Substitutions in a minibinder against a DUF3783 protein

The target was a DUF3783 domain-containing protein from Cellulosilyticum.

Target sequence: MSFEKMKTVSDQEVIHERSCMMLYYFTQAELKQIQMVARMAGVGDQIILGMEHGECTLQAILDNQLTSSTDACLKQKAIIFNNISSTRISAFIEGLKKFRMNRPLIAVVTETSIKWTLKELLLHLNEEHHAVKNNQFNEH

Starting binder: MSPVEQMVRLFREDPERAARIVVRVSGGSGLGNFAIDVLMEMSPEEQAEFLRLLRERARRAAQ

Modelled complex:
Amino acid sequence: MSFEKMKTVSDQEVIHERSCMMLYYFTQAELKQIQMVARMAGVGDQIILGMEHGECTLQAILDNQLTSSTDACLKQKAIIFNNISSTRISAFIEGLKKFRMNRPLIAVVTETSIKWTLKELLLHLNEEHHAVKNNQFNEH
Amino acid sequence: MSPVEQMVRLFREDPERAARIVVRVSGGSGLGNFAIDVLMEMSPEEQAEFLRLLRERARRAAQ
Repeated sequence: MSFEKMKTVSDQEVIHERSCMMLYYFTQAELKQIQMVARMAGVGDQIILGMEHGECTLQAILDNQLTSSTDACLKQKAIIFNNISSTRISAFIEGLKKFRMNRPLIAVVTETSIKWTLKELLLHLNEEHHAVKNNQFNEH
Repeated sequence: MSPVEQMVRLFREDPERAARIVVRVSGGSGLGNFAIDVLMEMSPEEQAEFLRLLRERARRAAQ
């Protein structure tokens, strides 16, 4: 099996077919920069999300079934990739390094997280961030 | 040394172990924010390799 086939097999477990980025809680200026980097990395499909979308599941967002909620979601910038190759995510990360912006939360959709609401995902990412900051590598 | 720097060094010595630890920290949220912090300190070649390992382990953890 060639190196390319092995890379393709490793990246090909598709949970949802839509190849896109979800961009949550960015200002217009930040969006212009992020969307430029995304397009240069080969990610042209981008979904813009705000605090009103916190009760949408990732599944619903990917299905273009956005609904608005009056319940506020977290004031925390995030980028969430779905069905994007490791090579393209790497290209995006390299592009992002060139901009002076506070690091957003970043994740990839999984079989587990696709079932969560956007708010639930962001809460999990915040908990992860705080645990790592306290140098707790070996906790269960 | 920061947790991120420690993990980059571990990846270079034992990439499979680094992937196991990073996925465990994610707790099912996906590849997680820590994974991306670590990736941002790597070369593009290292990033591609580590992403493949992380995604493979995340799939196994979800099963």

All structures and binding changes here were computed, not measured in the lab.

Round 1 made the binder substitutions F34L, I36V and D37F, all in helix 3. F34 had rested against target V132 and F137, I36 against target R103 and I106, and D37 had formed a salt bridge with that same arginine. Against the starting binder, the variant lost on predicted affinity. It could not be placed reliably on the target, so the lost charge pair and smaller hydrophobic side chains at 34 and 36 were only possible causes.

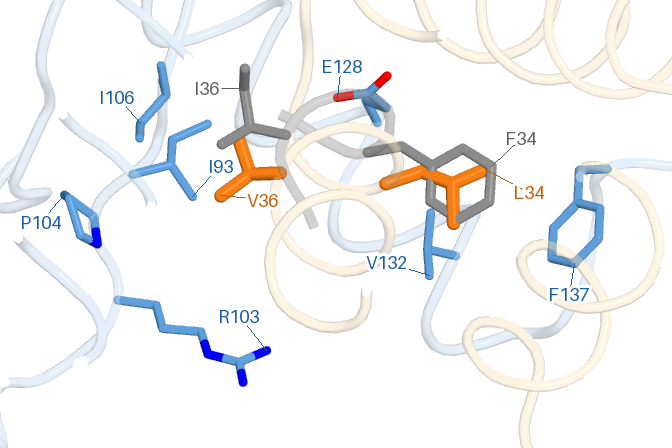
F34L and I36V near target I106, V132 and F137, with old side chains gray, new ones orange and target residues blue. These views use one predicted model apiece and draw its polar contacts as dashes; only those that persist from model to model count as bonds in the text.

Round 2 tried R24L and R52E on the working design, still the starting sequence. These arginines had grazed target E139 and S86, respectively. The variant was predicted to bind about as tightly as before. L24 made no lasting contact and E52 hydrogen-bonded to target S86, suggesting that neither arginine had contributed much.

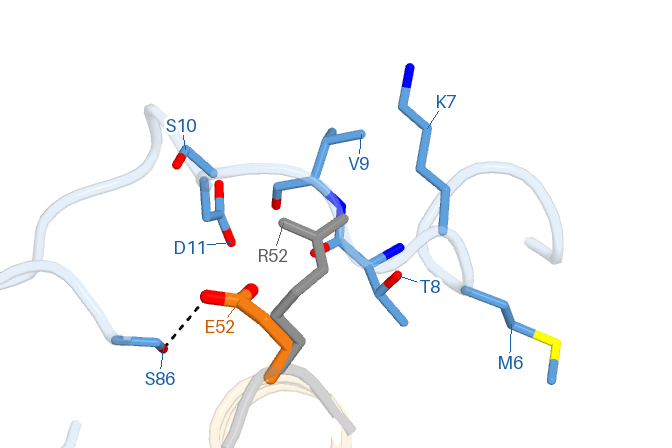
R52E with target S10, D11 and S86.

Round 3 combined L31R, D37E and R52D. Loop residue L31 had leaned on target V108, D37 had paired with target R103, and R52 had brushed target S86. The result was a computed loss in affinity. E37 kept the salt bridge and R31 reached target V108 and T110, but the binder shifted, giving up some packing at target I93, E94 and F137, which may have outweighed the gains.

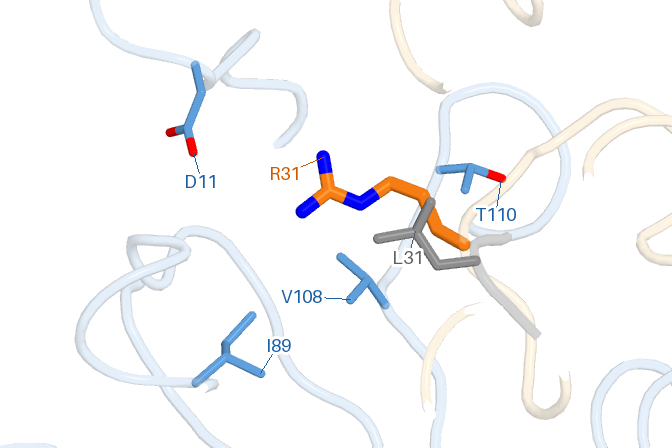
L31R beside target V108 and T110.

Round 4 introduced P3A, R52H and R59Y. P3, in helix 1, had sat against target V132 and F137, while the helix 4 arginines had skimmed target S86 and E13. Predicted affinity showed no real departure from the working design. A3 and Y59 made only glancing contacts and H52 met target V9, so small gains and losses perhaps cancelled.

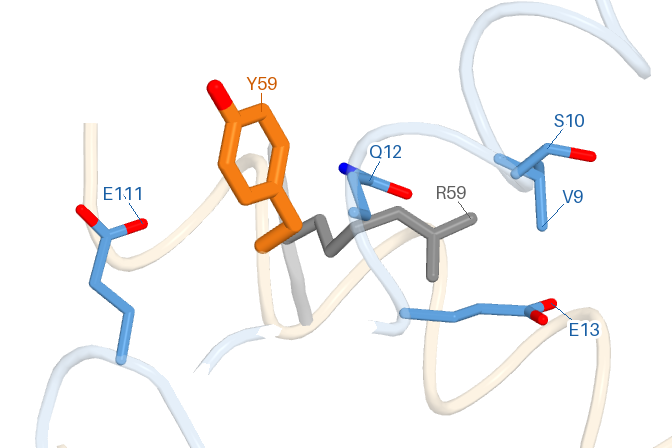
R59Y near target Q12, E13 and E111.

Round 5 paired F34K with M42F. The F34 ring had covered target V132 and F137, and the M42 backbone had hydrogen-bonded to target K97. This form performed worse than the working design in the prediction. F42 kept the backbone bond, whereas K34 lay against target H129 instead. Lysine was probably a poor replacement for a ring on that hydrophobic patch.

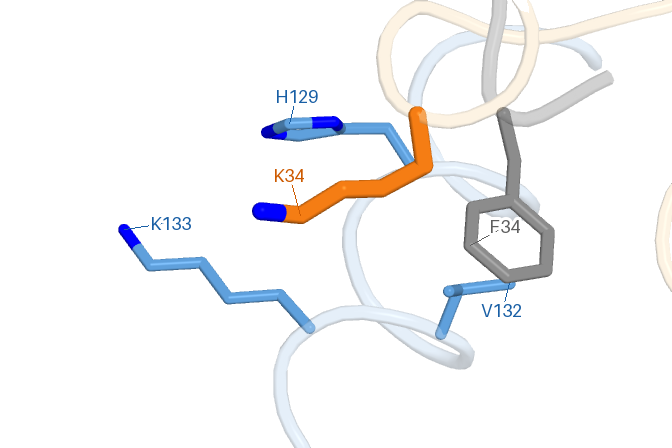
F34K near target H129 and V132, with the old binder laid onto the new pose.

Round 6 tested P3S and R52Q, replacing the proline beside target V132 and F137 and the arginine near target S86. Introducing them kept predicted affinity about level. S3 still touched target F137 and Q52 stayed peripheral, suggesting that proline itself was not required.

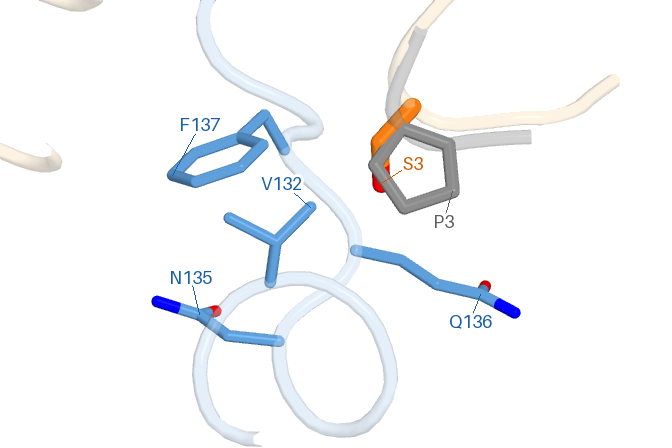
P3S beside target V132 and F137.

Round 7 brought in G28T, L51H and R55N. G28 had hovered by target T112 and W116. In helix 4, L51 had contacted target S86 and I89, and R55 had hydrogen-bonded to target S86 and the I84 backbone. The variant lost to the working design on modelled affinity. T28 met target T112, but neither H51 nor N55 held a steady contact, so helix 4 had probably loosened its grip.

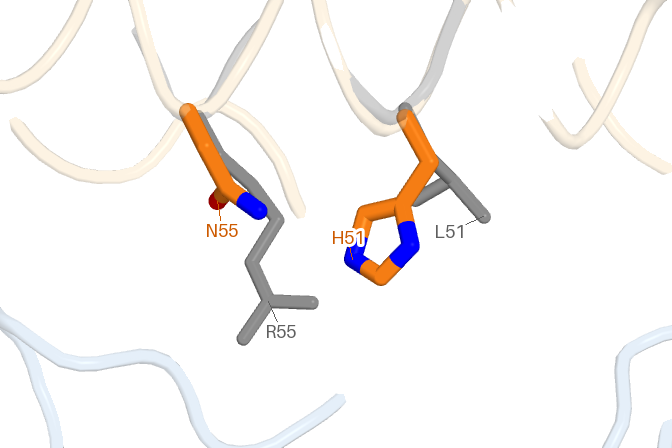
R55N and L51H, with the old binder laid onto the new pose.

Round 8 made P3N and S26Q. P3 had lain against target V132 and F137, and S26, in helix 2, had hydrogen-bonded to target E128. Binding was expected to be about as tight as the working design's. N3 retained contact with target F137 and Q26 only grazed target E128, so the serine's bond appeared dispensable.

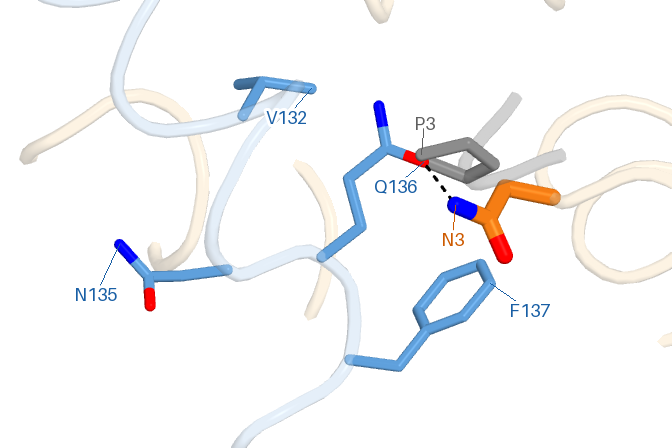
P3N with target V132, Q136 and F137.

Round 9 combined Q6E, F34Y and L39I. Q6 had brushed target F137, F34 had covered target V132 and F137, and L39 had touched target I93. Computed affinity was essentially unchanged. Y34 lay against target E128 and V132, while E6 and I39 made little or no contact. Keeping an aromatic ring at 34 may have preserved enough packing.

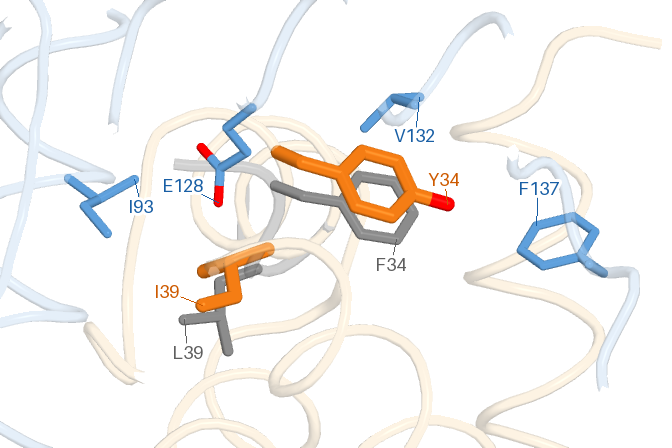
F34Y and L39I with target I93, E128 and V132.

Round 10 tried G28H, N33T and M42L. G28 had made only faint contacts, and the M42 backbone had bonded to target K97. N33, in helix 3, had touched target L105 and hydrogen-bonded to target R103, I106 and E128. Predicted affinity stayed close to that of the working design. T33 kept only the contact with target L105, while H28 engaged target T110, T112 and W116, possibly compensating.

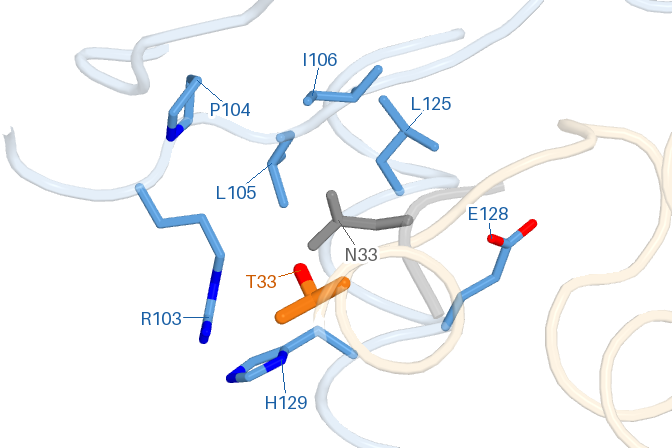
N33T among target R103, L105, I106 and E128.

Round 11 introduced V25S, M42Q and R55T. V25, in helix 2, had nestled against target E128 and V132, M42 had bonded to target K97, and R55 to target I84 and S86. This form was predicted to perform worse than the working design. Q42 kept its backbone bond, but S25 and T55 hardly reached the target, so the smaller side chains were plausible causes.

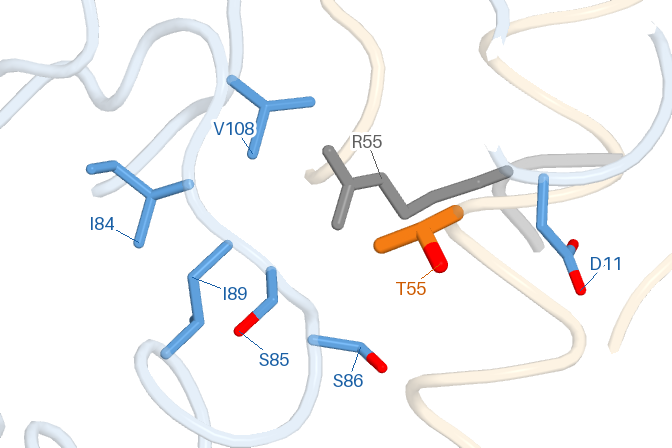
R55T near target I84 and S86.

Round 12 paired R55F with R59E. R55 had bonded to target I84 and S86, and R59 had skimmed target E13. The pair left modelled affinity about where it was. F55 settled against target Q12, S86, I89 and V108, so packing could apparently replace the arginine's bonds. E59 bonded to the backbone of target E13, but also brought two negative charges together.

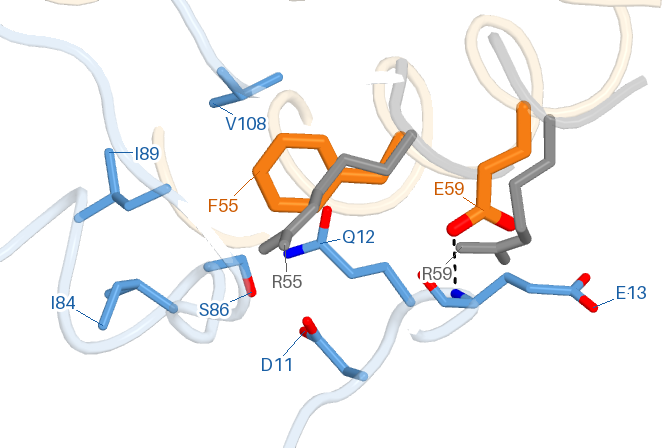
R55F and R59E with target Q12, E13, S86 and I89.

Round 13 tested M40W and L51S. M40, in helix 3, had lain across target I93, K97 and R103, and L51 against target S86 and I89. The variant fell behind the working design on predicted affinity. No dependable pose emerged to explain why, although tryptophan may have been too bulky, or serine too small and polar.

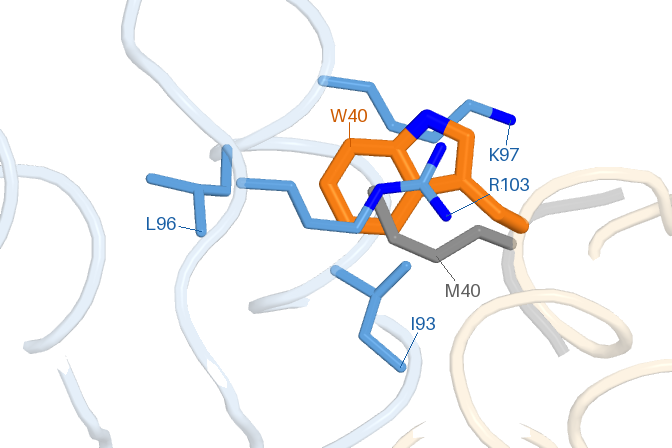
M40W near target I93, K97 and R103.

Round 14 made N33T and L51F. N33 had bonded to target R103, I106 and E128, and L51 had contacted target S86 and I89. The outcome was a large predicted gain in affinity, and this became the working design. In a shifted pose, T33 kept hydrogen bonds to the target I106 backbone and E128, and F51 touched target S86. Binder L31, F34 and M40 gained packing against target T110, E128 and S90, respectively. The new seating probably helped, but neither substitution could be credited alone, and N33T had been part of a tie in round 10.

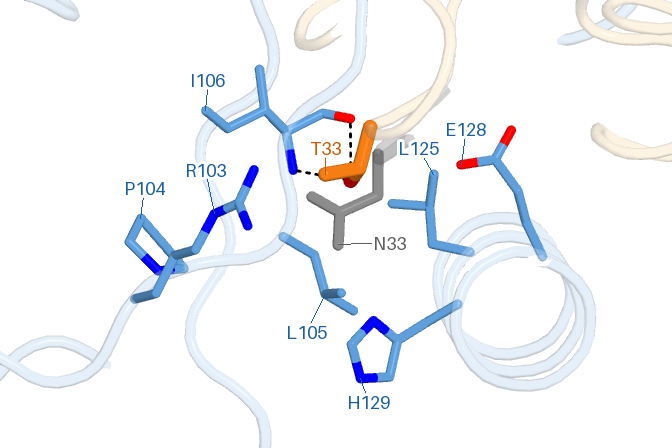
N33T beside target L105, I106 and E128.

Round 15 added G32E and M40F to that design. Loop residue G32 had lightly touched target I106, A107, L125 and E128, and M40 had rested on target S90, I93 and E94. Predicted affinity declined steeply. The binder moved, and although F40 found broad contact around target I93 and K97, binder G28 and S29 lost their backbone bonds to the target. E32 sat close to target E128, making charge repulsion a likely contributor.

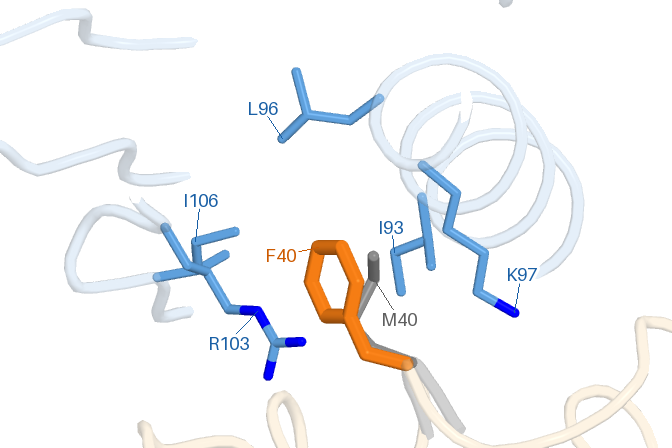
M40F near target I93, L96 and K97, with the old binder laid onto the new pose.

Round 16 combined G32S, F51L and R57E. G32 had grazed target E128 and nearby residues, F51 had touched target S86, and R57 had lacked a steady partner. This form performed better in the prediction and became the working design. S32 hydrogen-bonded to target E128, and binder R55 gained a salt bridge with target E13. The restored L51 only brushed target D11, and E57 made no stable contact. A small hydrogen-bond donor facing the target's glutamate was a plausible reason, though it was never tested alone.

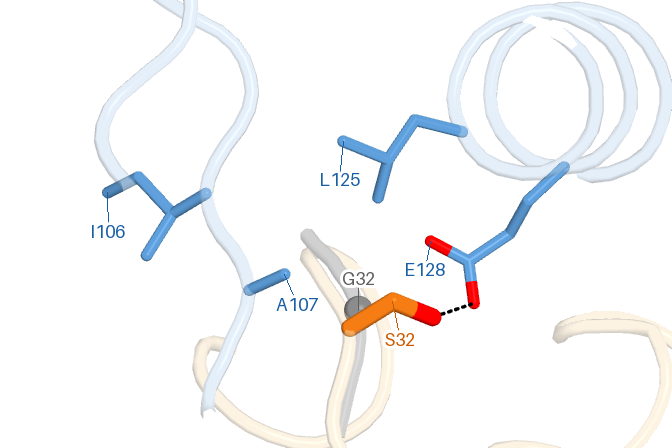
G32S among target I106, A107, L125 and E128.

Round 17 tried T33Q and M42L. T33 had bonded to the target I106 backbone and E128, while M42 no longer had a steady contact. Introducing them sharply lowered predicted affinity. Q33 still bonded to target I106 and L42 reached target K97, but the pose shifted and binder positions 31 and 33 lost their backbone-to-backbone bonds. The longer glutamine may have pushed this segment out of register.

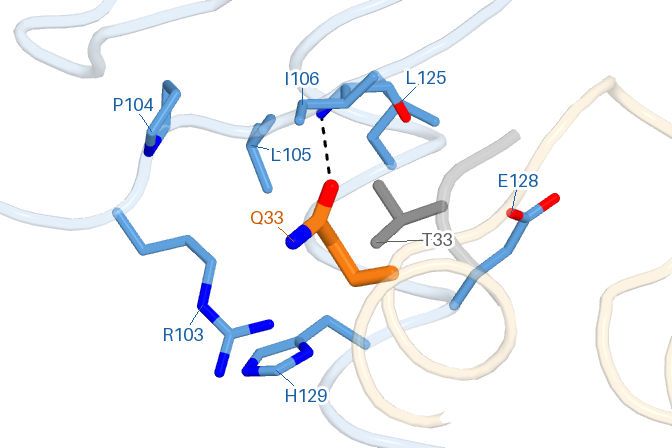
T33Q with target L105, I106 and H129.

Round 18 paired F34Q with L51M. F34 had covered target E128, V132 and F137, and L51 had skimmed target D11. Against the working design, the variant lost on computed affinity. M51 stayed marginal, and Q34 kept the other contacts but missed target F137, again suggesting that this patch preferred an aromatic ring.

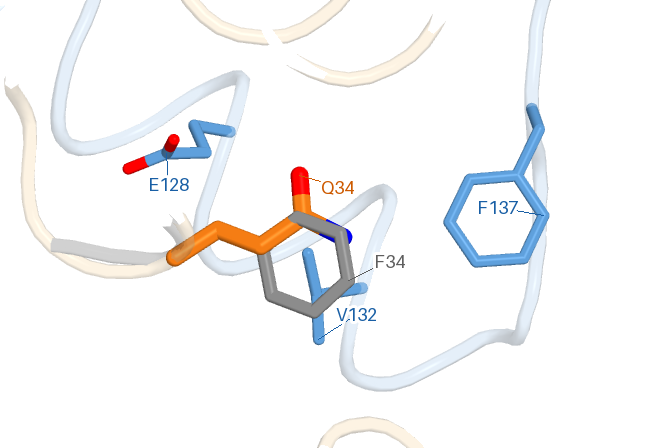
F34Q beside target E128, V132 and F137.

Round 19 tested L31I and Q47H. L31 had lain against target V108 and T110, pairing backbones with the valine, while Q47, in helix 4, had no lasting contact. The variant was predicted to bind far less tightly than the working design. I31 kept target V108 but lost T110, H47 engaged target S90, I93 and E94, and binder S29 left target T110 and W116. Either isoleucine's branching near the backbone or the histidine's new contacts could have tipped the binder into a poorer pose.

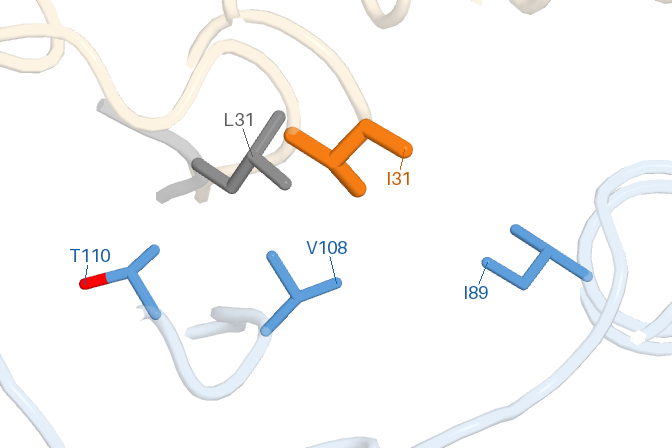
L31I near target I89, V108 and T110.

The best design came from round 16, carried G32S, N33T and R57E, and was predicted to bind far better than the start, with a confidently modelled interface.

Final binder: MSPVEQMVRLFREDPERAARIVVRVSGGSGLSTFAIDVLMEMSPEEQAEFLRLLREEARRAAQ

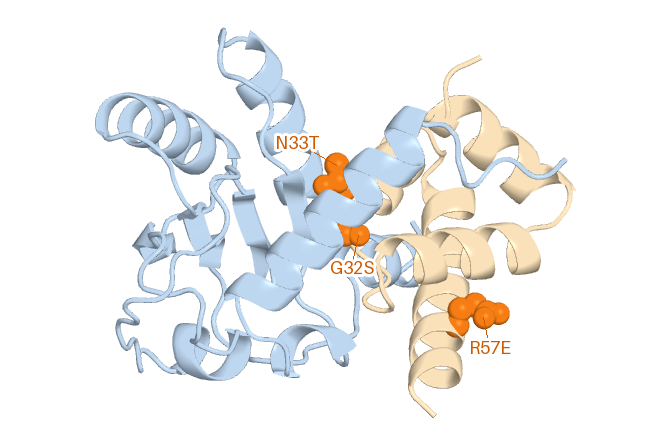
The final complex, with the target pale blue, the binder pale orange and the G32S, N33T and R57E side chains as orange spheres.

Overall, the predictions favored an interface centered on binder positions 31 to 34, though substitutions always came in groups and single-position preferences remained inferences. The preferred residues were leucine at 31 against target V108 and T110, a small hydrogen-bond donor at 32 facing target E128, threonine at 33 along the target I106 backbone, and an aromatic ring at 34 over target V132 and F137. Hydrophobic binder residues V25, I36 and M40 supported this center, and binder R17, D37, R55 and R59 formed salt bridges with target E139, R103, E13 and E111, respectively. Binder positions 3 and 52 tolerated several replacements.

The predictions disfavored variants with arginine or isoleucine at binder position 31, a negative charge at 32, glutamine at 33, a nonaromatic residue at 34, a bulky ring at 40, or short polar side chains at 25, 51 or 55. New contacts near target I93 and K97 did not pay off when the binder loop lost its hold around target T110 and W116.